# A nanobody against YtxJ, swap by swap

The target is the bacillithiol system redox-active protein YtxJ from Sporosarcina.

Target sequence: MQELHTIEDWNRVVEQSNHHDPVLVIKHSTTCPISAAGYREFQSFETKIPKYCVIVQTSKDVSRKIDEDTGVKHESPQAILMKNGEVVWHAAHYDIQQSNLKKAVSAI

Starting nanobody, numbered sequentially rather than by an antibody scheme: QVQLVESGGGLVQAEGSLRLSCLVSGDLSSFYTLGWYRQAPGKQREFVARINTRDYTNYADSVRGRFTISKDNSKKTLYLQMGSLQPEDTAVYYCRLSGLTEYWGQGTQVTVSS

Here is the predicted structure of the unmutated complex.
């Protein structure tokens, strides 16, 4: 799972999703137990879909850019499924579970 | 299940205006995006405009500044206000709801005469 550090990293992820290849992104807060639980579920989820993470404390500009580009209200932790430059599913907090991720990925 | 029904299409002269409506019915998730797409004869369906549940909007470059997307949640209706219409805007316009499952309306014809 690759960490996004810069706005350019995020822009590459958006462009990748525009080629009909879906992507998964998690916003993670390293100081929050709820985020740690969600991050573990997301990281453990086996899929062919590329997975990326943003560490909210160290990459606030990327986290804000994601909110601006997607129109999805920021949450932490927050998982986002993107396709064709558009968010098609998201979940936050304790809803970030492998069963929900599997359901979302299977629906696309 | 979701149903989308477009209305408001018709014949209009160049430089004219037209407002399309899309009535949305059925079970909606907490997050979705509503949009307008169009297809001219012999061409692929192309994106026109979209609006999500947070009122975040995007427009195709070809319509930016001329078209306005909006919604009225109480009437469960999506709108497209089309201004400064040109013959190249002639197409069937489709309402779309996107999320994990994608839904389309059956379309409404817009014809712009010169």
């Amino acid at each position: 799972m690759q960490e996004l550090h810069t706005i350019e990293d995020w822009n590459r992820v958006v462009e990748q999703s525009n080629h009909h290849d879906p992507v998964l992104v998690i916003k993670h807060s390293t100081t929050c137990p709820i985020s740690a639980a969600g991050y573990r579920e997301f990281q453990s989820f086996e899929t062919k879909i590329p997975k990326y993470c943003v560490i909210v404390q160290t990459s606030k500009d990327v986290s804000r850019k994601i909110d601006e580009d997607t129109g999805v209200k920021h949450e932490s932790p927050q998982a986002i499924l993107m396709k064709n430059g558009e968010v098609v599913w998201h979940a936050a907090h304790y809803d970030i579970q492998q069963s929900n991720l599997k359901k979302a990925v299977s629906a696309i | 299940q979701v149903q989308l029904v477009e209305s408001g299409g018709g014949l209009v002269q160049a430089e004219g205006s037209l407002r399309l409506s899309c009535l949305v019915s059925g079970d909606l998730s907490s997050f979705y995006t509503l949009g307008w797409y169009r297809q001219a004869p012999g061409k692929q369906r192309e994106f026109v405009a979209r609006i999500n549940t947070r009122d975040y909007t995007n427009y195709a470059d070809s319509v930016r500044g001329r078209f306005t997307i909006s919604k009225d949640n109480s009437k469960k209706t999506l709108y497209l206000q089309m201004g400064s219409l040109q013959p190249e805007d002639t197409a069937v316009y489709y309402c779309r709801l996107s999320g994990l499952t994608e839904y389309w309306g059956q379309g409404t014809q817009v014809t712009v005469s010169s």

Every structure and outcome here is a computed prediction, and none has been checked by experiment.

## Threonine 33 to isoleucine, leucine 100 to glutamine

Swapping threonine 33 to isoleucine and leucine 100 to glutamine gives a worse predicted binder. The first swap removes a hydroxyl from the binder's CDR1 loop, and the second makes a hydrophobic CDR3 position polar. Neither this variant nor the starting design can be placed reliably on the target, so contacts cannot explain the result. The starting design remains the template, the best design so far and the one on which new swaps are made.

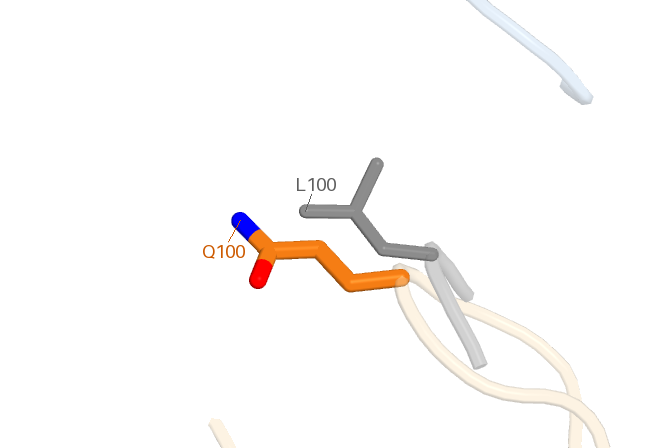
Leucine 100 to glutamine, with the old binder laid onto the new pose; old side chains are gray, new ones orange and target residues blue, though none is close enough to draw here. The close-ups each come from a single predicted structure, whose polar contacts are dashed; a bond that most other predictions lack is treated as absent in the text.

## Asparagine 58 to lysine

With the template as the baseline, asparagine 58 to lysine raises predicted affinity for the target. The nanobody now takes up a well-defined position, yet the new CDR2 lysine makes no consistent contact with the target. Its positive charge might suit the acidic residues at the site from a distance, but no direct interaction accounts for the gain. Lys58 is carried forward.

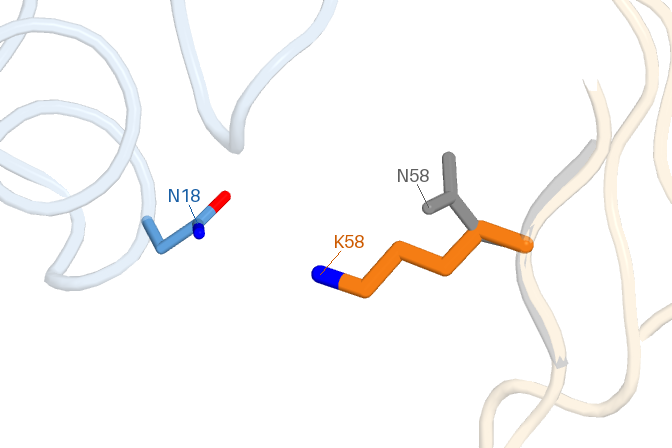
Asparagine 58 to lysine, with the old binder laid onto the new pose and target Asn18 drawn.

## Phenylalanine 31 to leucine, leucine 100 to methionine

The prediction flags phenylalanine 31 to leucine with leucine 100 to methionine as a possible large loss of affinity. In the template, Phe31 of CDR1 rests against target Val72, Val87, Val88 and His90. Binder Leu100 nestles among target Val88, Trp89, Ala104 and Ala107, and its backbone hydrogen-bonds to that of Val88.

The variant has no reliable placement. Trading an aromatic ring for a smaller group, and a branched side chain for a flexible one, may loosen this packing, though the two effects cannot be separated. Neither swap is kept.

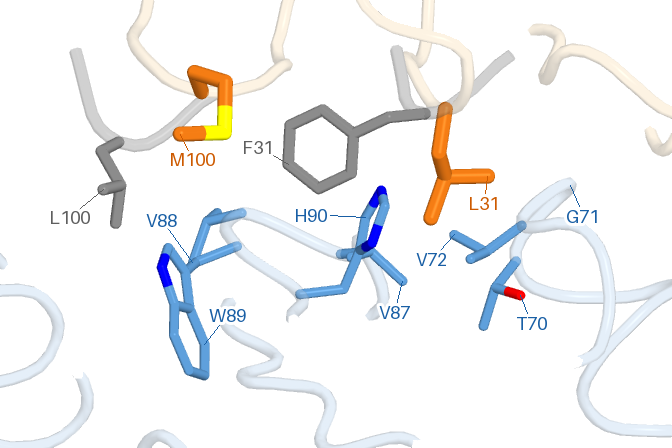
Phenylalanine 31 to leucine and leucine 100 to methionine, laid onto the template's pose, with target Thr70 to Val72 and Val87 to His90.

## Threonine 53 to leucine, arginine 54 to lysine

Swapping threonine 53 to leucine and arginine 54 to lysine, both in CDR2, gives a far better predicted binder. Binder Thr53 has no lasting contact, and its replacement only grazes target Gly71. Lys54 lies against that glycine as the arginine does, but gives up the arginine's salt bridge to target Asp67.

Contacts also shift in CDR1, where Tyr32 gains packing against target Val72, Val87 and Val88, while binder Phe31 lets go of target Val87 and His90. A better seat for the tyrosine may outweigh the lost salt bridge, which is a reason to inspect the whole interface after a local change. Both swaps enter the template, and neither can be credited alone.

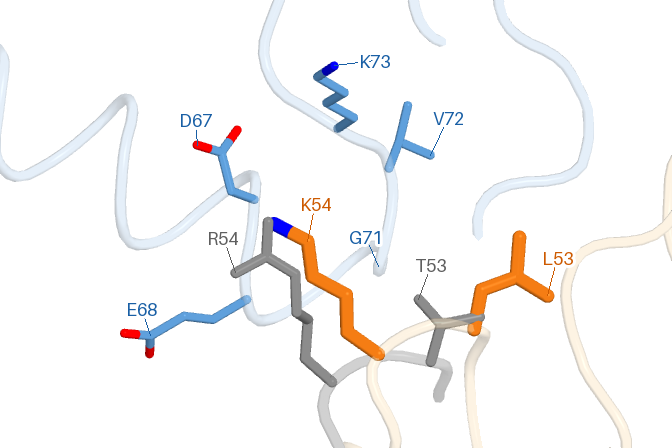
Threonine 53 to leucine and arginine 54 to lysine, with target Asp67, Glu68, Gly71, Val72 and Lys73.

## Tyrosine 56 to proline

Relative to the template, tyrosine 56 to proline sharply lowers predicted affinity. This CDR2 tyrosine leans on target Glu68, and with proline no dependable binding arrangement emerges. Proline offers much less surface, restricts the backbone and lacks an amide hydrogen, so lost packing and a distorted loop are both plausible causes. Tyr56 stays.

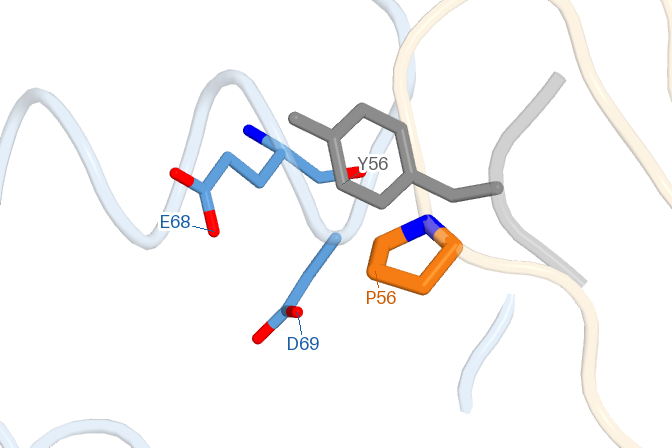
Tyrosine 56 to proline, laid onto the template's pose, with target Glu68 and Asp69.

## Lysine 54 to aspartate, leucine 100 to tryptophan

A possible large affinity loss is predicted for lysine 54 to aspartate with leucine 100 to tryptophan. The template's Lys54 meets target Gly71 and its Leu100 fits beside target Val88 and Trp89, whereas the variant cannot be placed with confidence. Aspartate may be repelled by target Asp67 and Glu68, and tryptophan may be too bulky for the leucine's space. Either could be enough, and both are dropped.

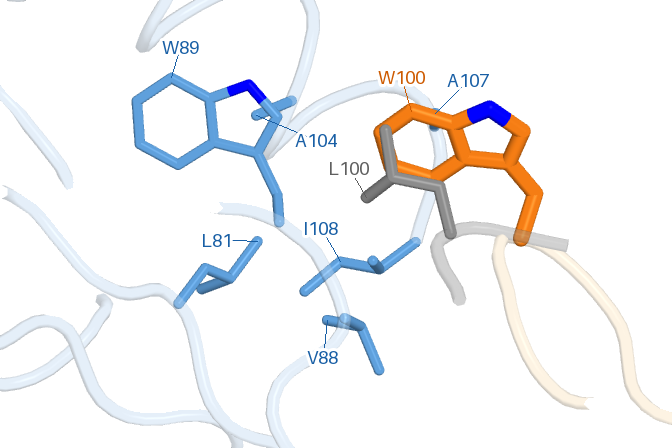
Leucine 100 to tryptophan, with target Leu81, Val88, Trp89, Ala104, Ala107 and Ile108.

## Leucine 28 to threonine, serine 30 to aspartate

Swapping leucine 28 to threonine and serine 30 to aspartate gives a better predicted binder. Neither CDR1 position holds a contact with the target before or after. The loop becomes more polar and gains a negative charge, which might alter its preferred shape, but the contacts leave the improvement unexplained. Thr28 and Asp30 join the template.

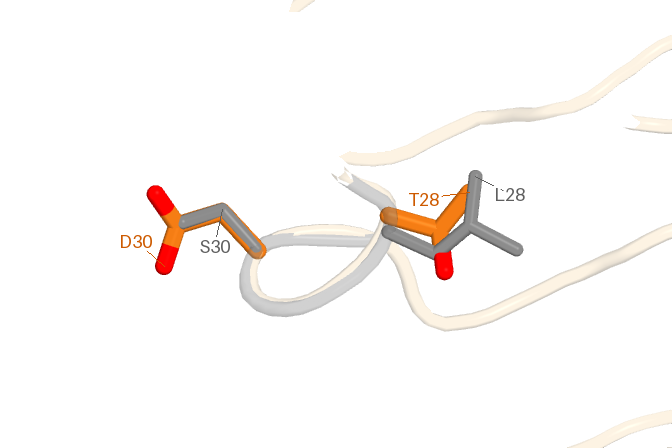
Leucine 28 to threonine and serine 30 to aspartate, with no target residue near enough to draw.

## Arginine 96 to isoleucine, serine 98 to glutamate

Against the template, arginine 96 to isoleucine with serine 98 to glutamate greatly lowers predicted affinity. Both original CDR3 residues engage target Glu86, the arginine through a salt bridge and the serine through a hydrogen bond. The variant has no well-defined position on the target. The swaps remove a positive partner for Glu86 and put a like charge beside it, probably turning attraction into repulsion. The template is unchanged.

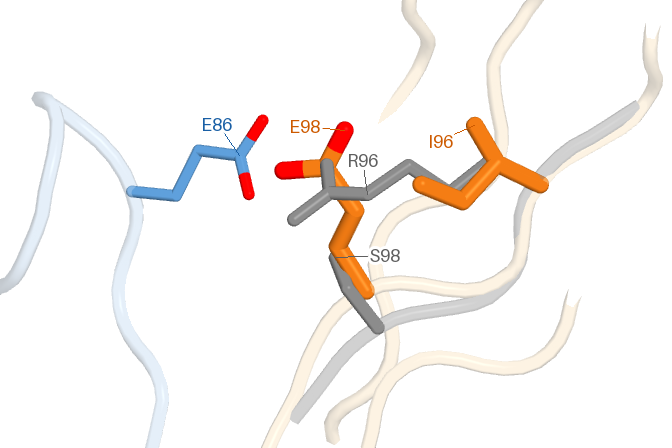
Arginine 96 to isoleucine and serine 98 to glutamate, laid onto the template's pose, with target Glu86.

## Asparagine 52 to phenylalanine, leucine 53 to phenylalanine

The prediction flags asparagine 52 to phenylalanine with leucine 53 to phenylalanine as a possible steep drop in affinity. Asn52, in CDR2, hydrogen-bonds to the backbone of target Glu68 and sits against Thr70 and Gly71, while binder Leu53 just brushes Gly71. With the two rings, the binding arrangement becomes uncertain. A phenylalanine side chain cannot supply that hydrogen bond, and the added bulk may crowd the place where the target's helix runs into a loop. Neither swap is retained.

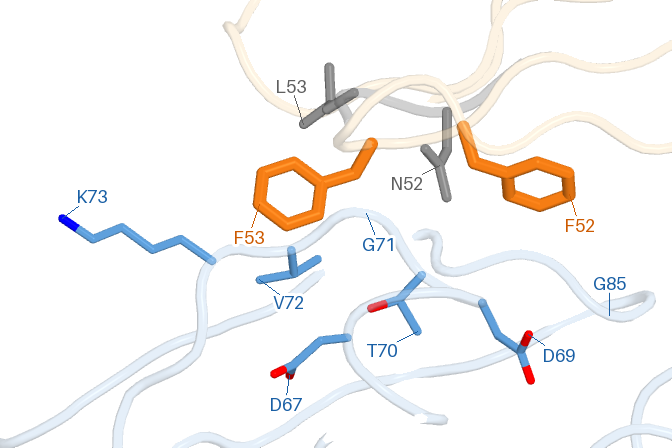
Asparagine 52 and leucine 53 each to phenylalanine, laid onto the template's pose, with target Asp67, Asp69 to Lys73 and Gly85.

## Serine 98 to alanine

Swapping serine 98 to alanine gives a far worse predicted binder. The serine's hydrogen bond to target Glu86 disappears, and alanine makes only glancing contact there. Because the two side chains differ by just a hydroxyl, this is an unusually clean comparison, and it suggests that the hydrogen bond matters a great deal. Ser98 stays.

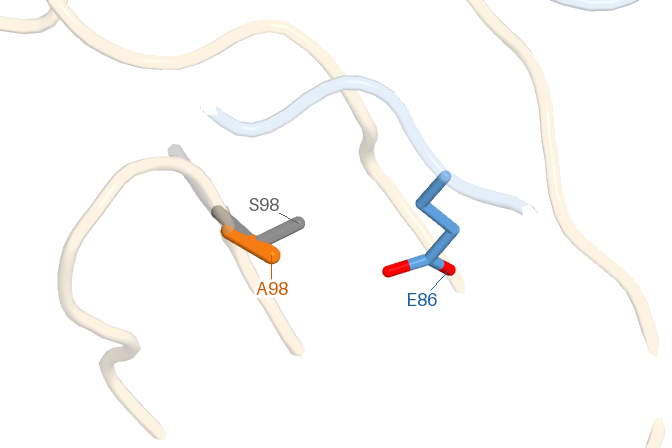
Serine 98 to alanine, with target Glu86.

## Arginine 50 to serine, leucine 100 to glycine

With the template as the baseline, arginine 50 to serine plus leucine 100 to glycine lowers predicted affinity by a wide margin. Arg50, in CDR2, lies along target Glu86, forms a salt bridge with it and hydrogen-bonds to the backbone of Gly85. Serine is uncharged and probably too short to stand in. Glycine could in principle keep the backbone bond to target Val88, but it has no side chain to cover the hydrophobic patch there. The variant lacks a trustworthy placement, either swap could be responsible, and both are discarded.

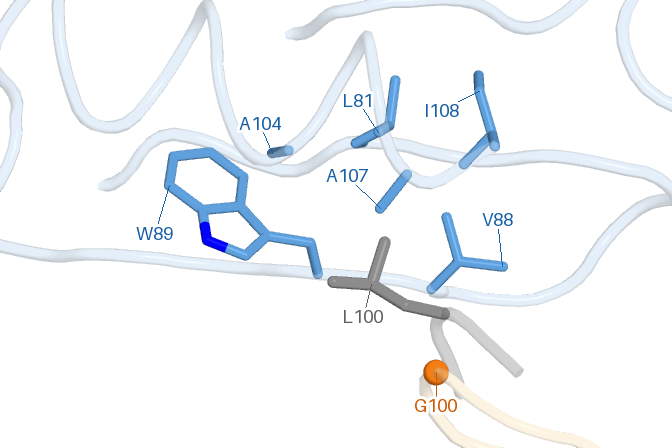
Leucine 100 to glycine, with target Leu81, Val88, Trp89, Ala104, Ala107 and Ile108.

## Tyrosine 32 to glycine

For tyrosine 32 to glycine, the prediction signals a possible large loss of affinity. The binder's tyrosine spreads across target Val72, Val87, Val88, Trp89 and His90, and hydrogen-bonds to both the backbone and the side chain of His90. With glycine, the nanobody finds no definite position. This lone swap points to Tyr32 as an anchor that combines broad packing with polar bonds, although extra loop flexibility may add to the loss. The template keeps its tyrosine.

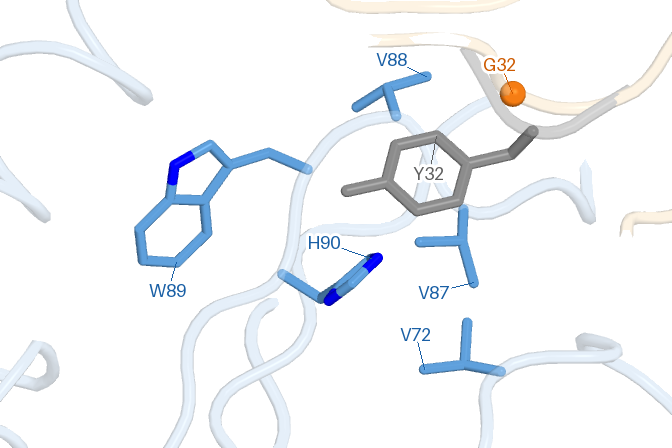
Tyrosine 32 to glycine, with target Val72, Val87, Val88, Trp89 and His90.

## Arginine 96 to tyrosine

Swapping arginine 96 to tyrosine gives a far worse predicted binder. The tyrosine still reaches target Glu86, hydrogen-bonding to it and packing against it, but the salt bridge is gone. A neutral donor is apparently a poor substitute for a positive charge beside this carboxylate, even when contact is preserved. Arg96 stays.

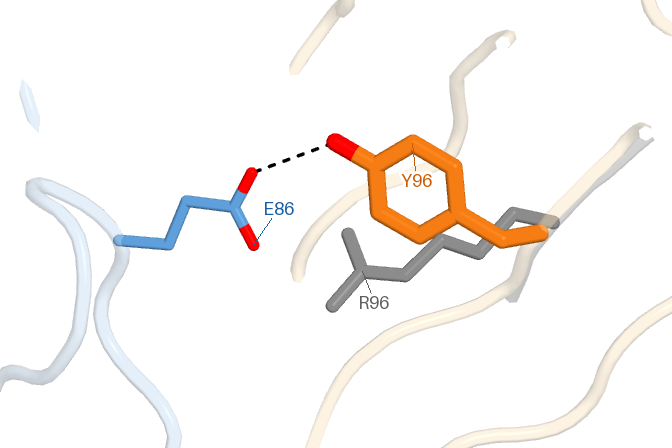
Arginine 96 to tyrosine, with target Glu86.

## Lysine 54 to asparagine, glycine 99 to phenylalanine

Compared with the template, lysine 54 to asparagine with glycine 99 to phenylalanine sharply lowers predicted affinity. Binder Lys54 rests on target Gly71, and Gly99 of CDR3 lightly touches target Val88. The variant's position is too uncertain to read contacts from. Asparagine removes a positive charge near an acidic stretch of the target, while phenylalanine may crowd the interface or bend the backbone next to binder Leu100. Their shares of the loss are unknown, and neither is kept.

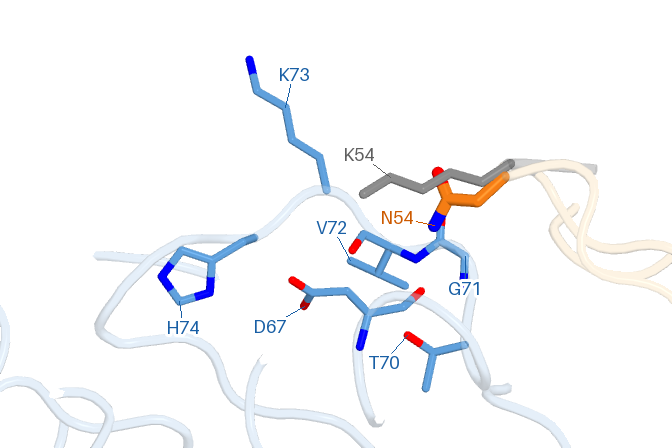
Lysine 54 to asparagine, laid onto the template's pose, with target Asp67 and Thr70 to His74.

## Serine 98 to arginine

The prediction flags serine 98 to arginine as a possible large loss of affinity. In place of the serine's hydrogen bond to target Glu86, arginine could in principle offer a salt bridge, yet no convincing complex forms. Binder Arg50 and Arg96 already pair with that glutamate, so another long, positive side chain may be crowded or repelled. Together with the alanine and glutamate variants, this suggests that position 98 needs to be both small and able to donate a hydrogen bond. The serine remains.

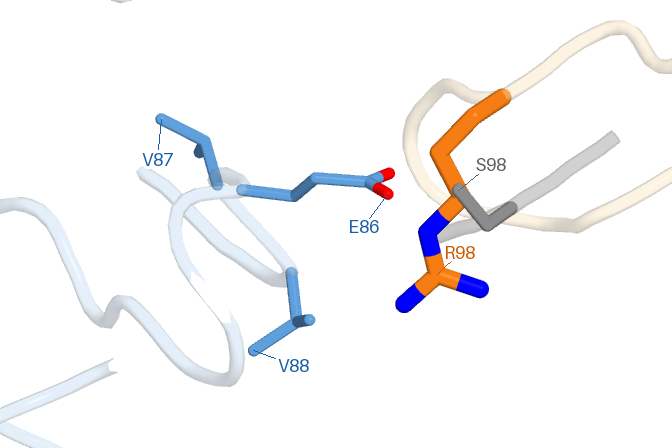
Serine 98 to arginine, with target Glu86, Val87 and Val88.

## Phenylalanine 31 to leucine, leucine 34 to serine

Swapping phenylalanine 31 to leucine and leucine 34 to serine gives a better predicted binder. Neither CDR1 position has a persistent target contact in the template or the variant, so contacts do not explain the gain. Both swaps are carried forward.

The same swap at position 31 appears in an earlier variant with far worse predicted binding. There, Phe31 is still part of the template's interface and Leu100 changes too, so the result for that pair is no verdict on Leu31 alone.

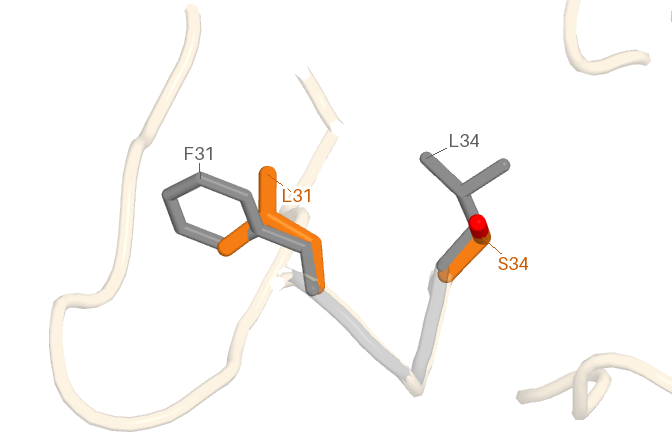
Phenylalanine 31 to leucine and leucine 34 to serine, with no target residue near enough to draw.

## Asparagine 52 to serine

Relative to the template, asparagine 52 to serine greatly lowers predicted affinity. The hydrogen bond to the backbone of target Glu68 is lost, and packing against Thr70 and Gly71 fades to a light touch. Serine is polar too, but it is shorter and probably cannot span the gap. Asn52 stays.

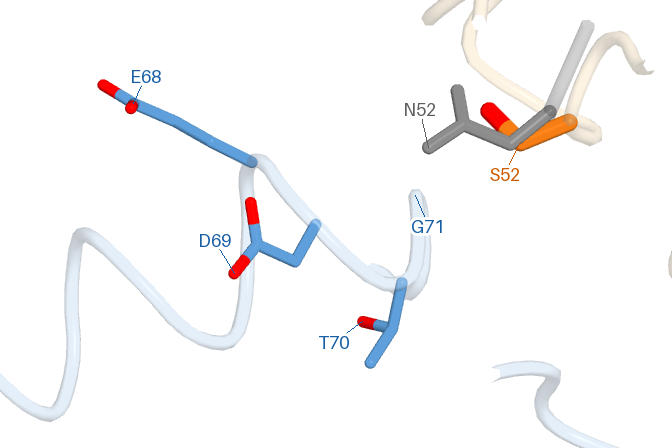
Asparagine 52 to serine, with target Glu68, Asp69, Thr70 and Gly71.

## The final design and what YtxJ wants from a binder

The best design overall is the last template: QVQLVESGGGLVQAEGSLRLSCLVSGDTSDLYTSGWYRQAPGKQREFVARINLKDYTKYADSVRGRFTISKDNSKKTLYLQMGSLQPEDTAVYYCRLSGLTEYWGQGTQVTVSS

It carries Thr28, Asp30, Leu31, Ser34, Leu53, Lys54 and Lys58. It is predicted to bind far better than the starting nanobody, and its interface is modelled with confidence. Among the new residues only Lys54 makes a firm target contact, so the swaps may work mainly by helping residues already present to engage.

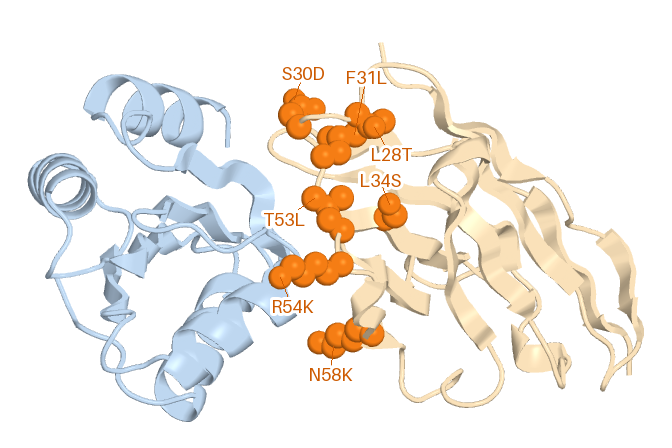
The whole final complex, with the target pale blue, the binder pale orange and side chains that differ from the start as orange spheres.

The predictions favor a binder that surrounds target Glu86 with positive side chains at positions 50 and 96 and a small hydroxyl at 98, with binder Thr33 packed alongside. Single swaps support Arg96 and Ser98, while the case for Arg50 rests on its contacts and a paired swap.

Along the target strand from Val87 to His90, they favor an aromatic residue that can hydrogen-bond at binder position 32. Leucine appears to suit position 100, where it bonds to the backbone of target Val88 and packs against Val88, Trp89 and Ala107, although every replacement for it comes with a second swap. Near target Glu68 to Gly71, they favor the reach of an amide at binder position 52, tyrosine over proline at 56 and, less certainly, lysine at 54.

The predictions disfavor removing positive charge or hydrogen bonds around target Glu86, putting a long charged side chain at binder position 98, and shortening Tyr32 or Asn52. Paired swaps also caution against bulky rings at binder positions 52, 53, 99 and 100.